Shaping a minibinder for an archaeal adenylyl-sulfate kinase

The target, an archaeal adenylyl-sulfate kinase: MLILICGLPATGKSTVARRLSKALGAEVLRTDIVRREIIDAPSYTEEEKALIYRVVFLMARYLIKNDVNVIIDGTFYRDSLRKQAQEIAGKQGKRFFLVETRCPEDIVLKRLEKRKKNLRSPSDADVDVYYKIKGLFEPIEEDHLIIDTGWNIKEGVKELVKKIKA

The starting binder, 77 residues long: QNPFTAEDYKESLEEYQEYAAKYEAMKAYYEKNGKNDSELKAELDEAFEEYQDAQEEFDLAYDYFKDNGLFEELLNQ

Here is the predicted structure of the unmutated complex.
């Protein structure tokens, strides 16, 4: 199966991905890790973004073709990219799930402030990026799975697993 | 709402402590052996992020117990 996790910065995507990976026996592909491995000085050009998505989708396609469960972890604020992930799974005859992480803004801002103080953080996200992405985030109109990471994430992930295995 | 139990609080604290210990061990190893090793640096950064995530998850349980006056429940277990 292919699971696409999407959501704003600091909404707990990596935590949800890790817990789902353990529960489902899935490999996690993180767009921010792939980007850090390939790009030394990020420009955020459309060409750079397109390259990162192409690499992640190529890896996901090969893995699901070989019966590996895959979780893609990224922001995915563009609907066309979310649909492209769904198409990749559909062409391989694999199940697809879209998981949106949501978190109350006051909790997000607290997380971003703590992360800003940590010089070793691999995340590029900050308050300005959060609001920029929030303004760009295209609506998800189809039925999908939602998790609120402002509360008990462990219980929220158990509910996601039940729905995925149903 | 998904309320936190005393068990959820204790488990999130233990996970946080485990990820913190893992991060500190990898940091010490990297500082002695891993300078100029980009793969080991990437592994250290990932361990730090896991530690940060575990801390953020524990903070949720801690704030819930604080805001609802539930720390007395922990003392009775």
């Amino acid at each position: 199966m292919l699971i696409l996790i999407c959501g704003l910065p600091a909404t707990g995507k990596s935590t949800v991905a890790r817990r789902l990976s353990k529960a489902l026996g899935a490999e996690v592909l993180r767009t921010d890790i792939v980007r850090r491995e390939i790009i030394d000085a990020p420009s955020y050009t459309e060409e750079e973004k397109a390259l990162i998505y192409r690499v992640v989708f190529l890896m996901a396609r090969y893995l699901i073709k070989n019966d590996v469960n895959v979780i893609i972890d990224g922001t995915f604020y563009r609907d066309s990219l979310r649909k492209q992930a769904q198409e990749i799974a559909g062409k391989q005859g694999k199940r697809f799930f879209l998981v949106e992480t949501r978190c109350p803004e006051d909790i997000v801002l607290k997380r971003l402030e703590k992360r800003k103080k940590n010089l070793r953080s691999p995340s590029d996200a900050d308050v300005d990026v959060y609001y920029k992405i929030k303004g760009l985030f295209e609506p998800i109109e189809e039925d999908h799975l939602i998790i609120d990471t402002g509360w008990n994430i462990k219980e929220g992930v158990k509910e996601l697993v039940k729905k995925i295995k149903a | 709402q998904n309320p936190f139990t005393a068990e959820d609080y204790k488990e999130s604290l233990e996970e946080y402590q485990e990820y913190a210990a893992k991060y500190e061990a990898m940091k010490a190893y990297y500082e002695k052996n891993g300078k100029n090793d980009s793969e080991l640096k990437a592994e250290l950064d990932e361990a730090f992020e896991e530690y940060q995530d575990a801390q953020e998850e524990f903070d949720l349980a801690y704030d819930y117990f604080k805001d609802n006056g539930l720390f007395e429940e922990l003392l009775n277990q």

The site is rich in positive charge. Target helices supply R18, R19, R111, K114, R115 and K154, a strand supplies R30, and loops supply R120 and T149 to N152. The binder meets it with two helices and its N-terminal loop. All structures and outcomes here come from computer prediction, and none is measured. Each mutant is built on and compared with the working design, the highest ranked so far.

What does D45E/E56W do, given that binder D45 grazes target R120, while E56 rests on target R111 and forms a salt bridge with R115? The mutant ranks lower. E45 pairs with target R36, and W56 lies against target T11, G12, R111 and T149. The bridge to R115 is gone, and the new contacts may not make up for it.

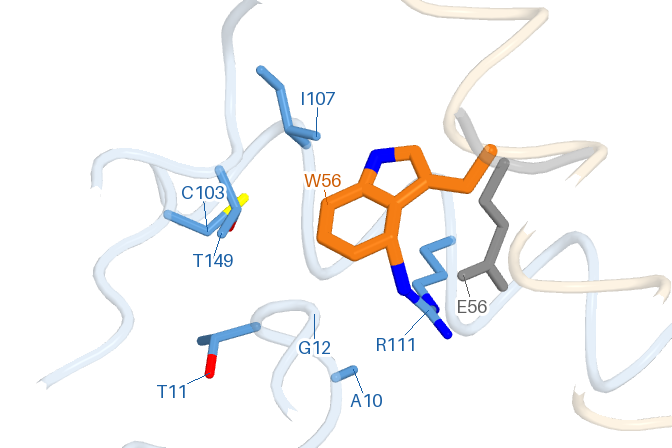
E56W near target T11, G12, R111 and T149, with the old side chain gray, the new one orange and target residues blue. Each close-up shows one of several predicted models, with close polar atoms joined by dashes; the text counts only contacts that most of the models share.

Binder E11 forms a salt bridge with target K154, and E56 with target R115. How does E11D/E56P fare? It ranks far lower, with no reliable placement on the target. Proline removes a charge and lacks the backbone NH that a helix needs, making it the likelier cause, though the swaps are not separated.

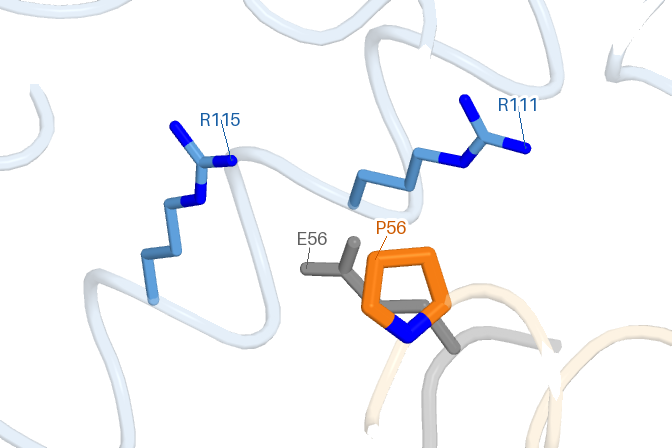
E56P beside target R111 and R115.

What about E56S/L60R, which alters that same glutamate and a leucine touching target I107, G150 and I153? The ranking falls steeply, and the binder's position becomes uncertain. Serine gives up the salt bridge, and arginine brings positive charge to a nonpolar patch near target R111. Either could be responsible.

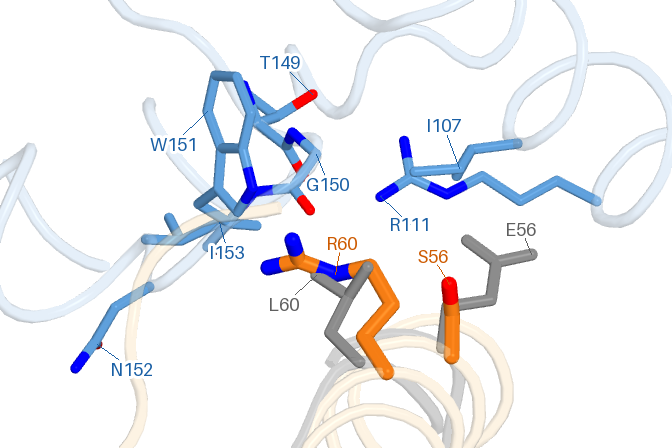
E56S/L60R overlaid on the earlier pose, near target I107, R111, G150 and I153.

Binder A25 has no lasting target contact, whereas D53 hydrogen-bonds to target S14 and pairs with R18. Where does A25E/D53N rank? Far lower, and without a dependable model of the complex. Asparagine removes a charge and glutamate might disturb the binder's own fold, but there are no contacts to settle the cause.

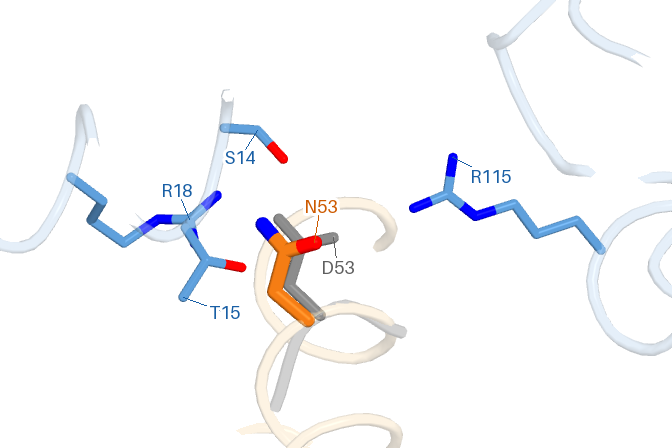
D53N overlaid on the earlier pose, near target S14, T15, R18 and R115.

What follows from E49D/Q52F, when binder E49 bridges to target R30 near the like-charged D32, and Q52 leans on target R115? This mutant also ranks much lower and cannot be placed with confidence. The shorter aspartate may fall short of R30, or phenylalanine may suit its charged surroundings poorly.

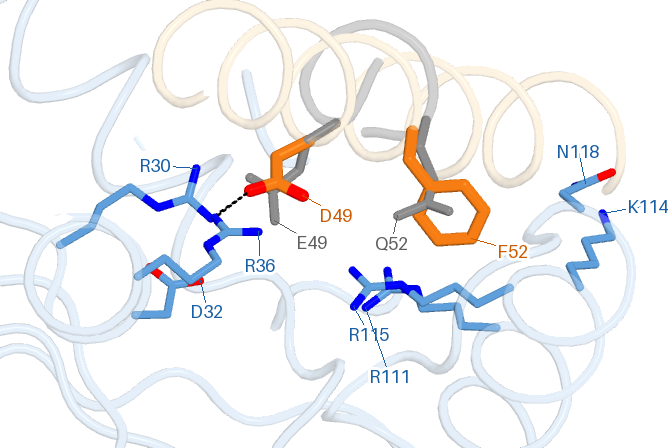
E49D/Q52F with target R30, D32, R111 and R115.

Binder F4 sits against target W151 and N152, and E46 has no regular partner. How does F4L/E46R compare? It ranks lower. L4 keeps N152 but loses W151, and R46 only brushes target I33. Losing contact between aromatic rings is one plausible cost.

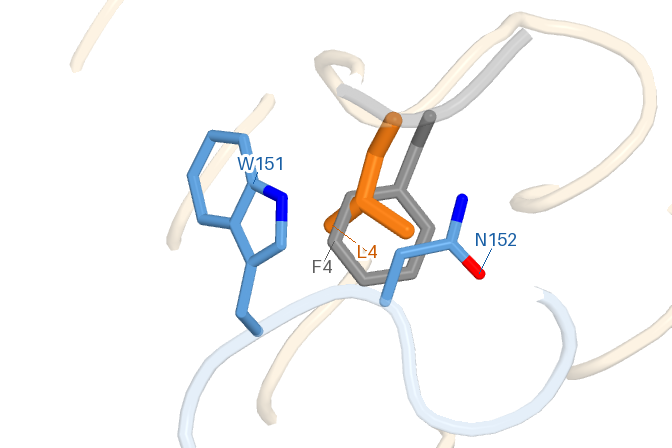
F4L beside target W151 and N152.

And N2K/S12Y, where binder N2 touches target E155 and S12 makes no consistent contact? The mutant ranks higher and becomes the working design. K2 stays against E155 and adds a salt bridge to target E159. Y12 lies on target N152 and K154, hydrogen-bonding to N152 and to the backbone of I153 and K154. Lysine suits this acidic edge and tyrosine reaches farther than serine, so both may contribute.

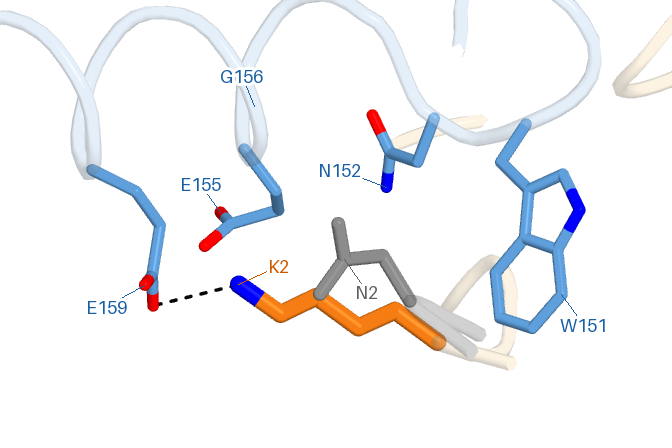
N2K near target N152, E155 and E159.

Binder Q55 now touches target K114 and hydrogen-bonds to N118, while E56 still pairs with target R115. What happens with Q55R/E56G? It ranks far lower. R55 scarcely reaches N118, and G56 loses steady contact. The pair makes the binder more positive opposite a positive helix, and glycine may loosen the binder's helix too.

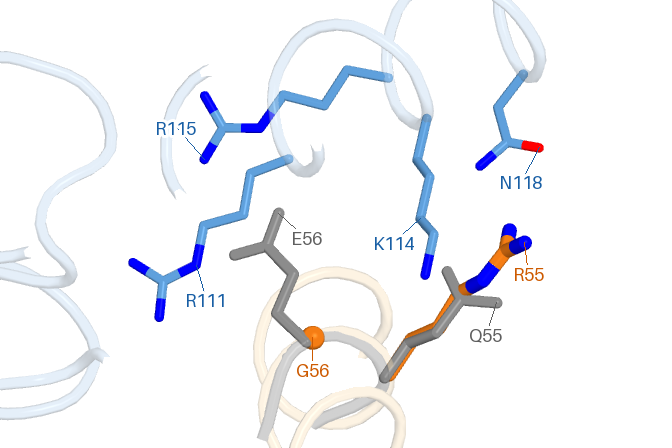
Q55R/E56G facing target R111, K114, R115 and N118.

How does Q55L/L60Y do, replacing that glutamine and the leucine that rests on target I107 and G150? The drop in rank is large. L55 has no lasting contact, and Y60 keeps I107 but loses G150. Leucine cannot make the side-chain hydrogen bond to N118, and tyrosine may fit the small patch badly.

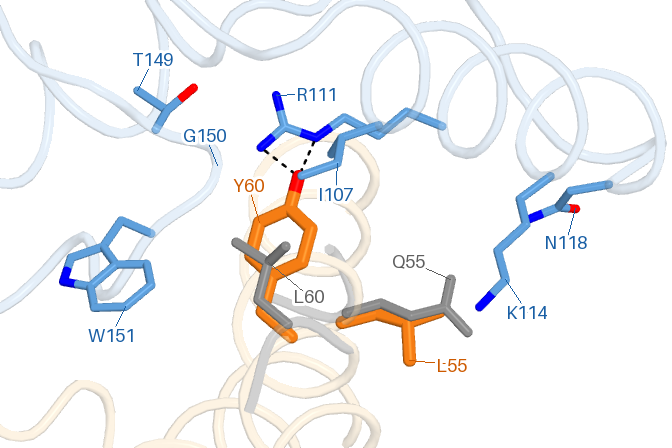
Q55L/L60Y near target I107, K114, N118 and G150.

Binder P3 skims target N152, and E15 forms salt bridges with target R19 and K154. What is the effect of P3M/E15P? A lower ranking results. M3 touches target W151 and makes a backbone hydrogen bond to N152, but P15 loses the bridges and binder F4 leaves W151. The missing charge and a proline within the first helix probably outweigh the gains.

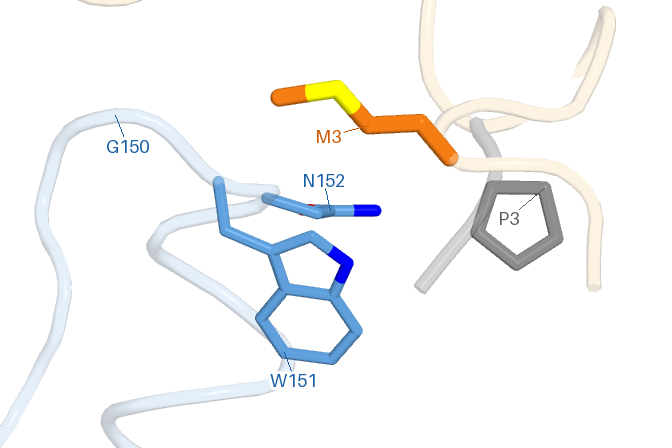
P3M beside target G150, W151 and N152.

What about the conservative pair E11D/E56Q, at the glutamates that bridge to target K154 and R115? It ranks lower. D11 keeps its bridge, while Q56 stays on target R111 and exchanges the R115 bridge for a hydrogen bond. This suggests that charge matters at position 56, although nearby contacts also shift and D11 may share the cost.

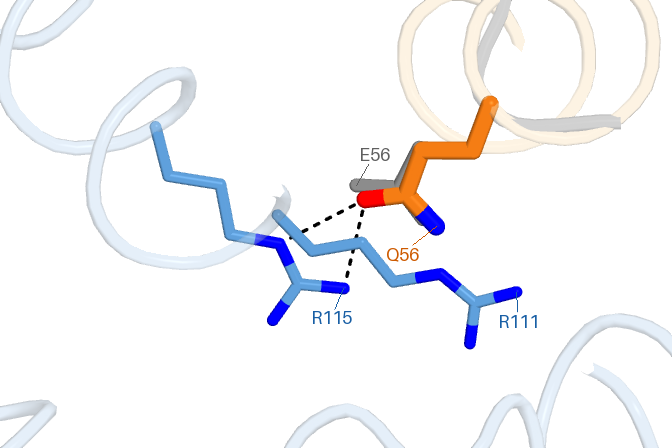
E56Q with target R111 and R115.

Binder D8 hydrogen-bonds to target N152 near the like-charged E155, and E57 touches target T15 and pairs with R19. Where does D8L/E57L land? It ranks far below the working design. L8 lies against target N152 and K154, and L57 against T15 and I153, but the old polar links vanish. Binder Y12 also loses its N152 hydrogen bond, and E15 its K154 bridge. Nonpolar contact seems a poor substitute for this network.

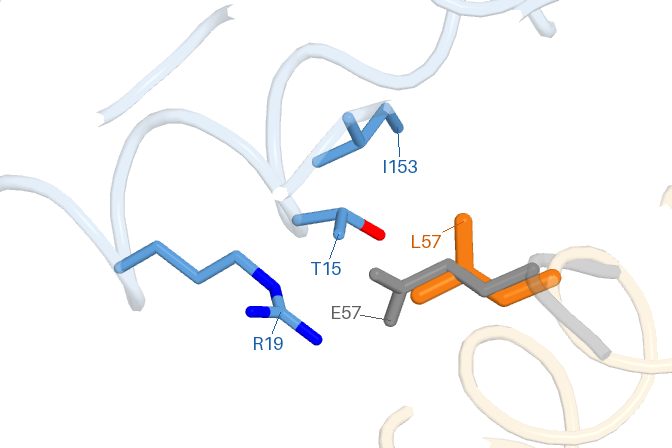
E57L near target T15, R19 and I153.

How does F4L/E50W fare, with binder F4 on target W151 and N152, and E50 against target R18? The mutant ranks lower. L4 again loses W151. W50 stays against R18, which exchanges its bridge to binder D53 for one to E57. Both F4L mutants fall, which points toward the lost ring without isolating it.

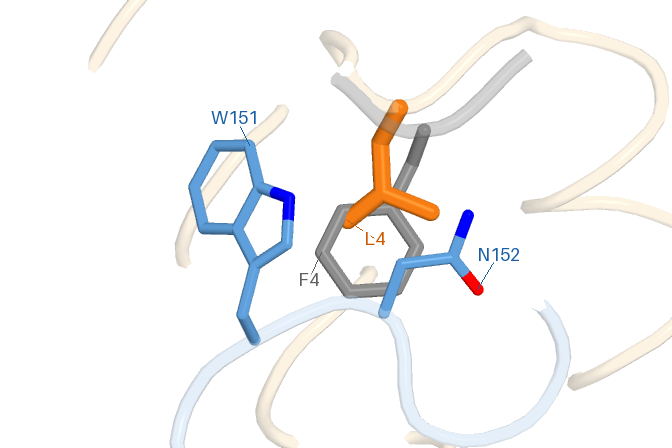
F4L next to target W151 and N152.

Neither binder A42 nor E46 holds a steady contact with the target. What does A42I/E46I bring? It ranks higher, and both swaps join the working design. I42 nestles against target I33, R36 and E37, and I46 also meets I33. Binder Y19 gains a hydrogen bond to target R18. The isoleucines probably help by covering nonpolar surface, though their individual shares are unknown.

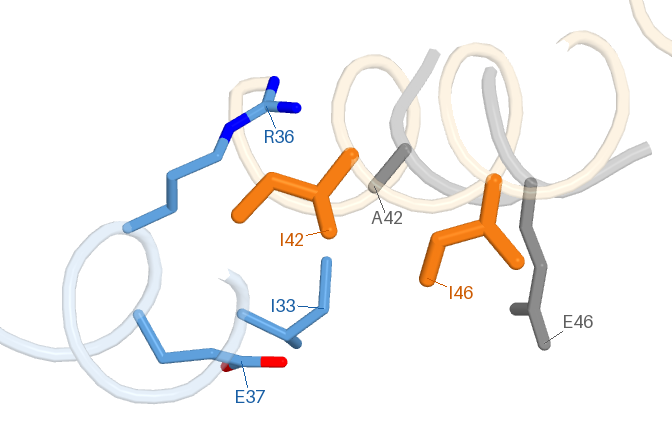
A42I/E46I with target I33, R36 and E37.

Binder S38 has no regular partner, and E56 now bridges to both target R111 and R115. What comes of S38K/E56D? The ranking is about level, so the working design stays. K38 hydrogen-bonds to the backbone of target R36 and E37 and pairs with target D40. D56 keeps its bridges and adds target K114. A shorter acid appears sufficient here, and the added contacts bring no clear net gain.

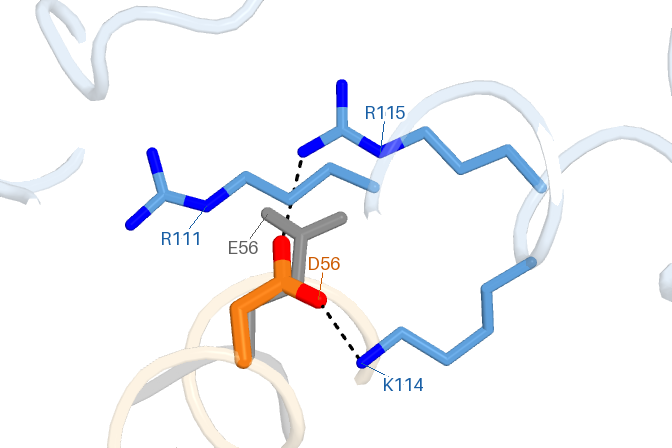
E56D among target R111, K114 and R115.

What if E56D comes with D53N, replacing an aspartate that hydrogen-bonds to target S14 and pairs with R18 and R115? D53N/E56D ranks about the same and is not kept. N53 hydrogen-bonds to target S14, T15 and R115, while D56 bridges to K114 and R115. Hydrogen bonds may be standing in for the charge lost at position 53.

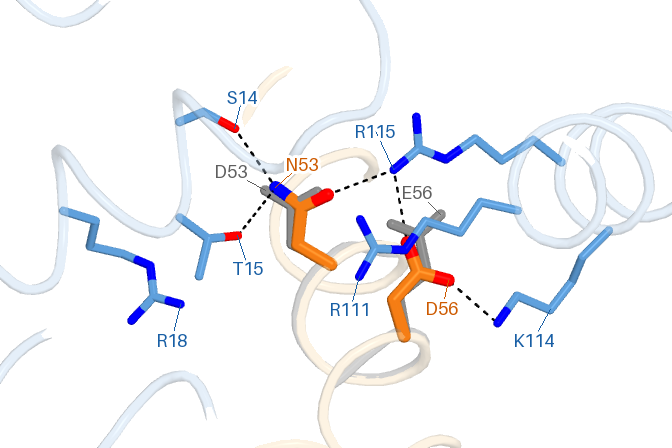
D53N/E56D near target S14, T15, R18, R111, K114 and R115.

How does E31D/D53N compare, changing that same D53 along with binder E31, which has no steady target contact? The rank is again essentially unchanged, and the working design stands. D31 gains no partner, and N53 hydrogen-bonds to target S14 and T15. Asparagine therefore seems tolerated in this background. The earlier fall of A25E/D53N may reflect A25E, or a starting interface less able to spare the charge.

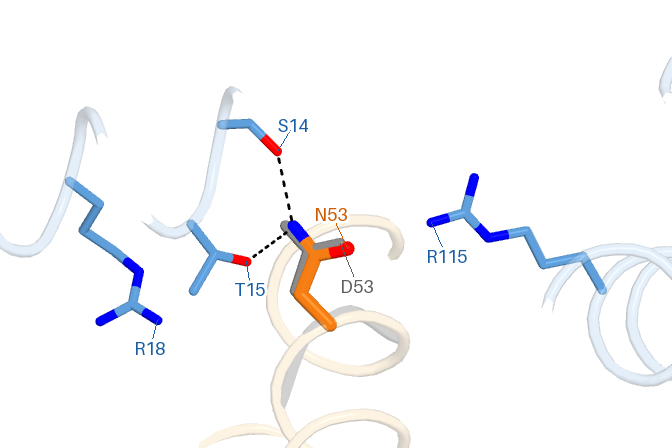
D53N beside target S14, T15, R18 and R115.

The best design overall carries N2K/S12Y/A42I/E46I. It ranks far higher than the start, and its interface is predicted with confidence.

Its sequence is: QKPFTAEDYKEYLEEYQEYAAKYEAMKAYYEKNGKNDSELKIELDIAFEEYQDAQEEFDLAYDYFKDNGLFEELLNQ

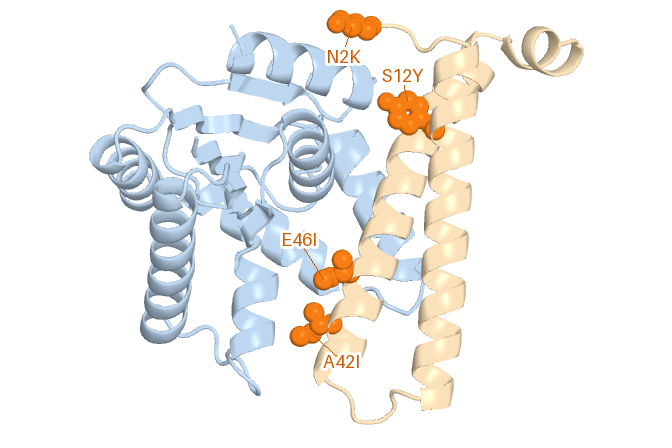
The final complex, with the target pale blue, the binder pale orange and side chains that differ from the start as orange spheres.

For this target, the predictions favor an acidic binder face with close-fitting contacts around it. Binder position 56 does best with glutamate or aspartate opposite target R111 and R115. Binder E11, E15, E49, E57 and D59 supply further salt bridges to target K154, R19, R30, R18 and K114. Position 53 accepts aspartate or, in the improved design, asparagine, both hydrogen-bonding to target S14.

Around that face, the favored design has isoleucines at 42 and 46 over target I33, and leucine at 60 on target I107 and G150. It keeps polar Q52 and Q55 beside target R115 and K114. Near target N152 to E155, it uses lysine at 2, phenylalanine at 4, aspartate at 8 and tyrosine at 12.

The predictions disfavor proline or glycine at these helical contacts, loss of the charge at 56, added arginine facing the target's basic helix, and leucine in place of the polar contacts at 8, 55 and 57. Because every mutant carries a pair of swaps, these preferences for individual positions remain inferences.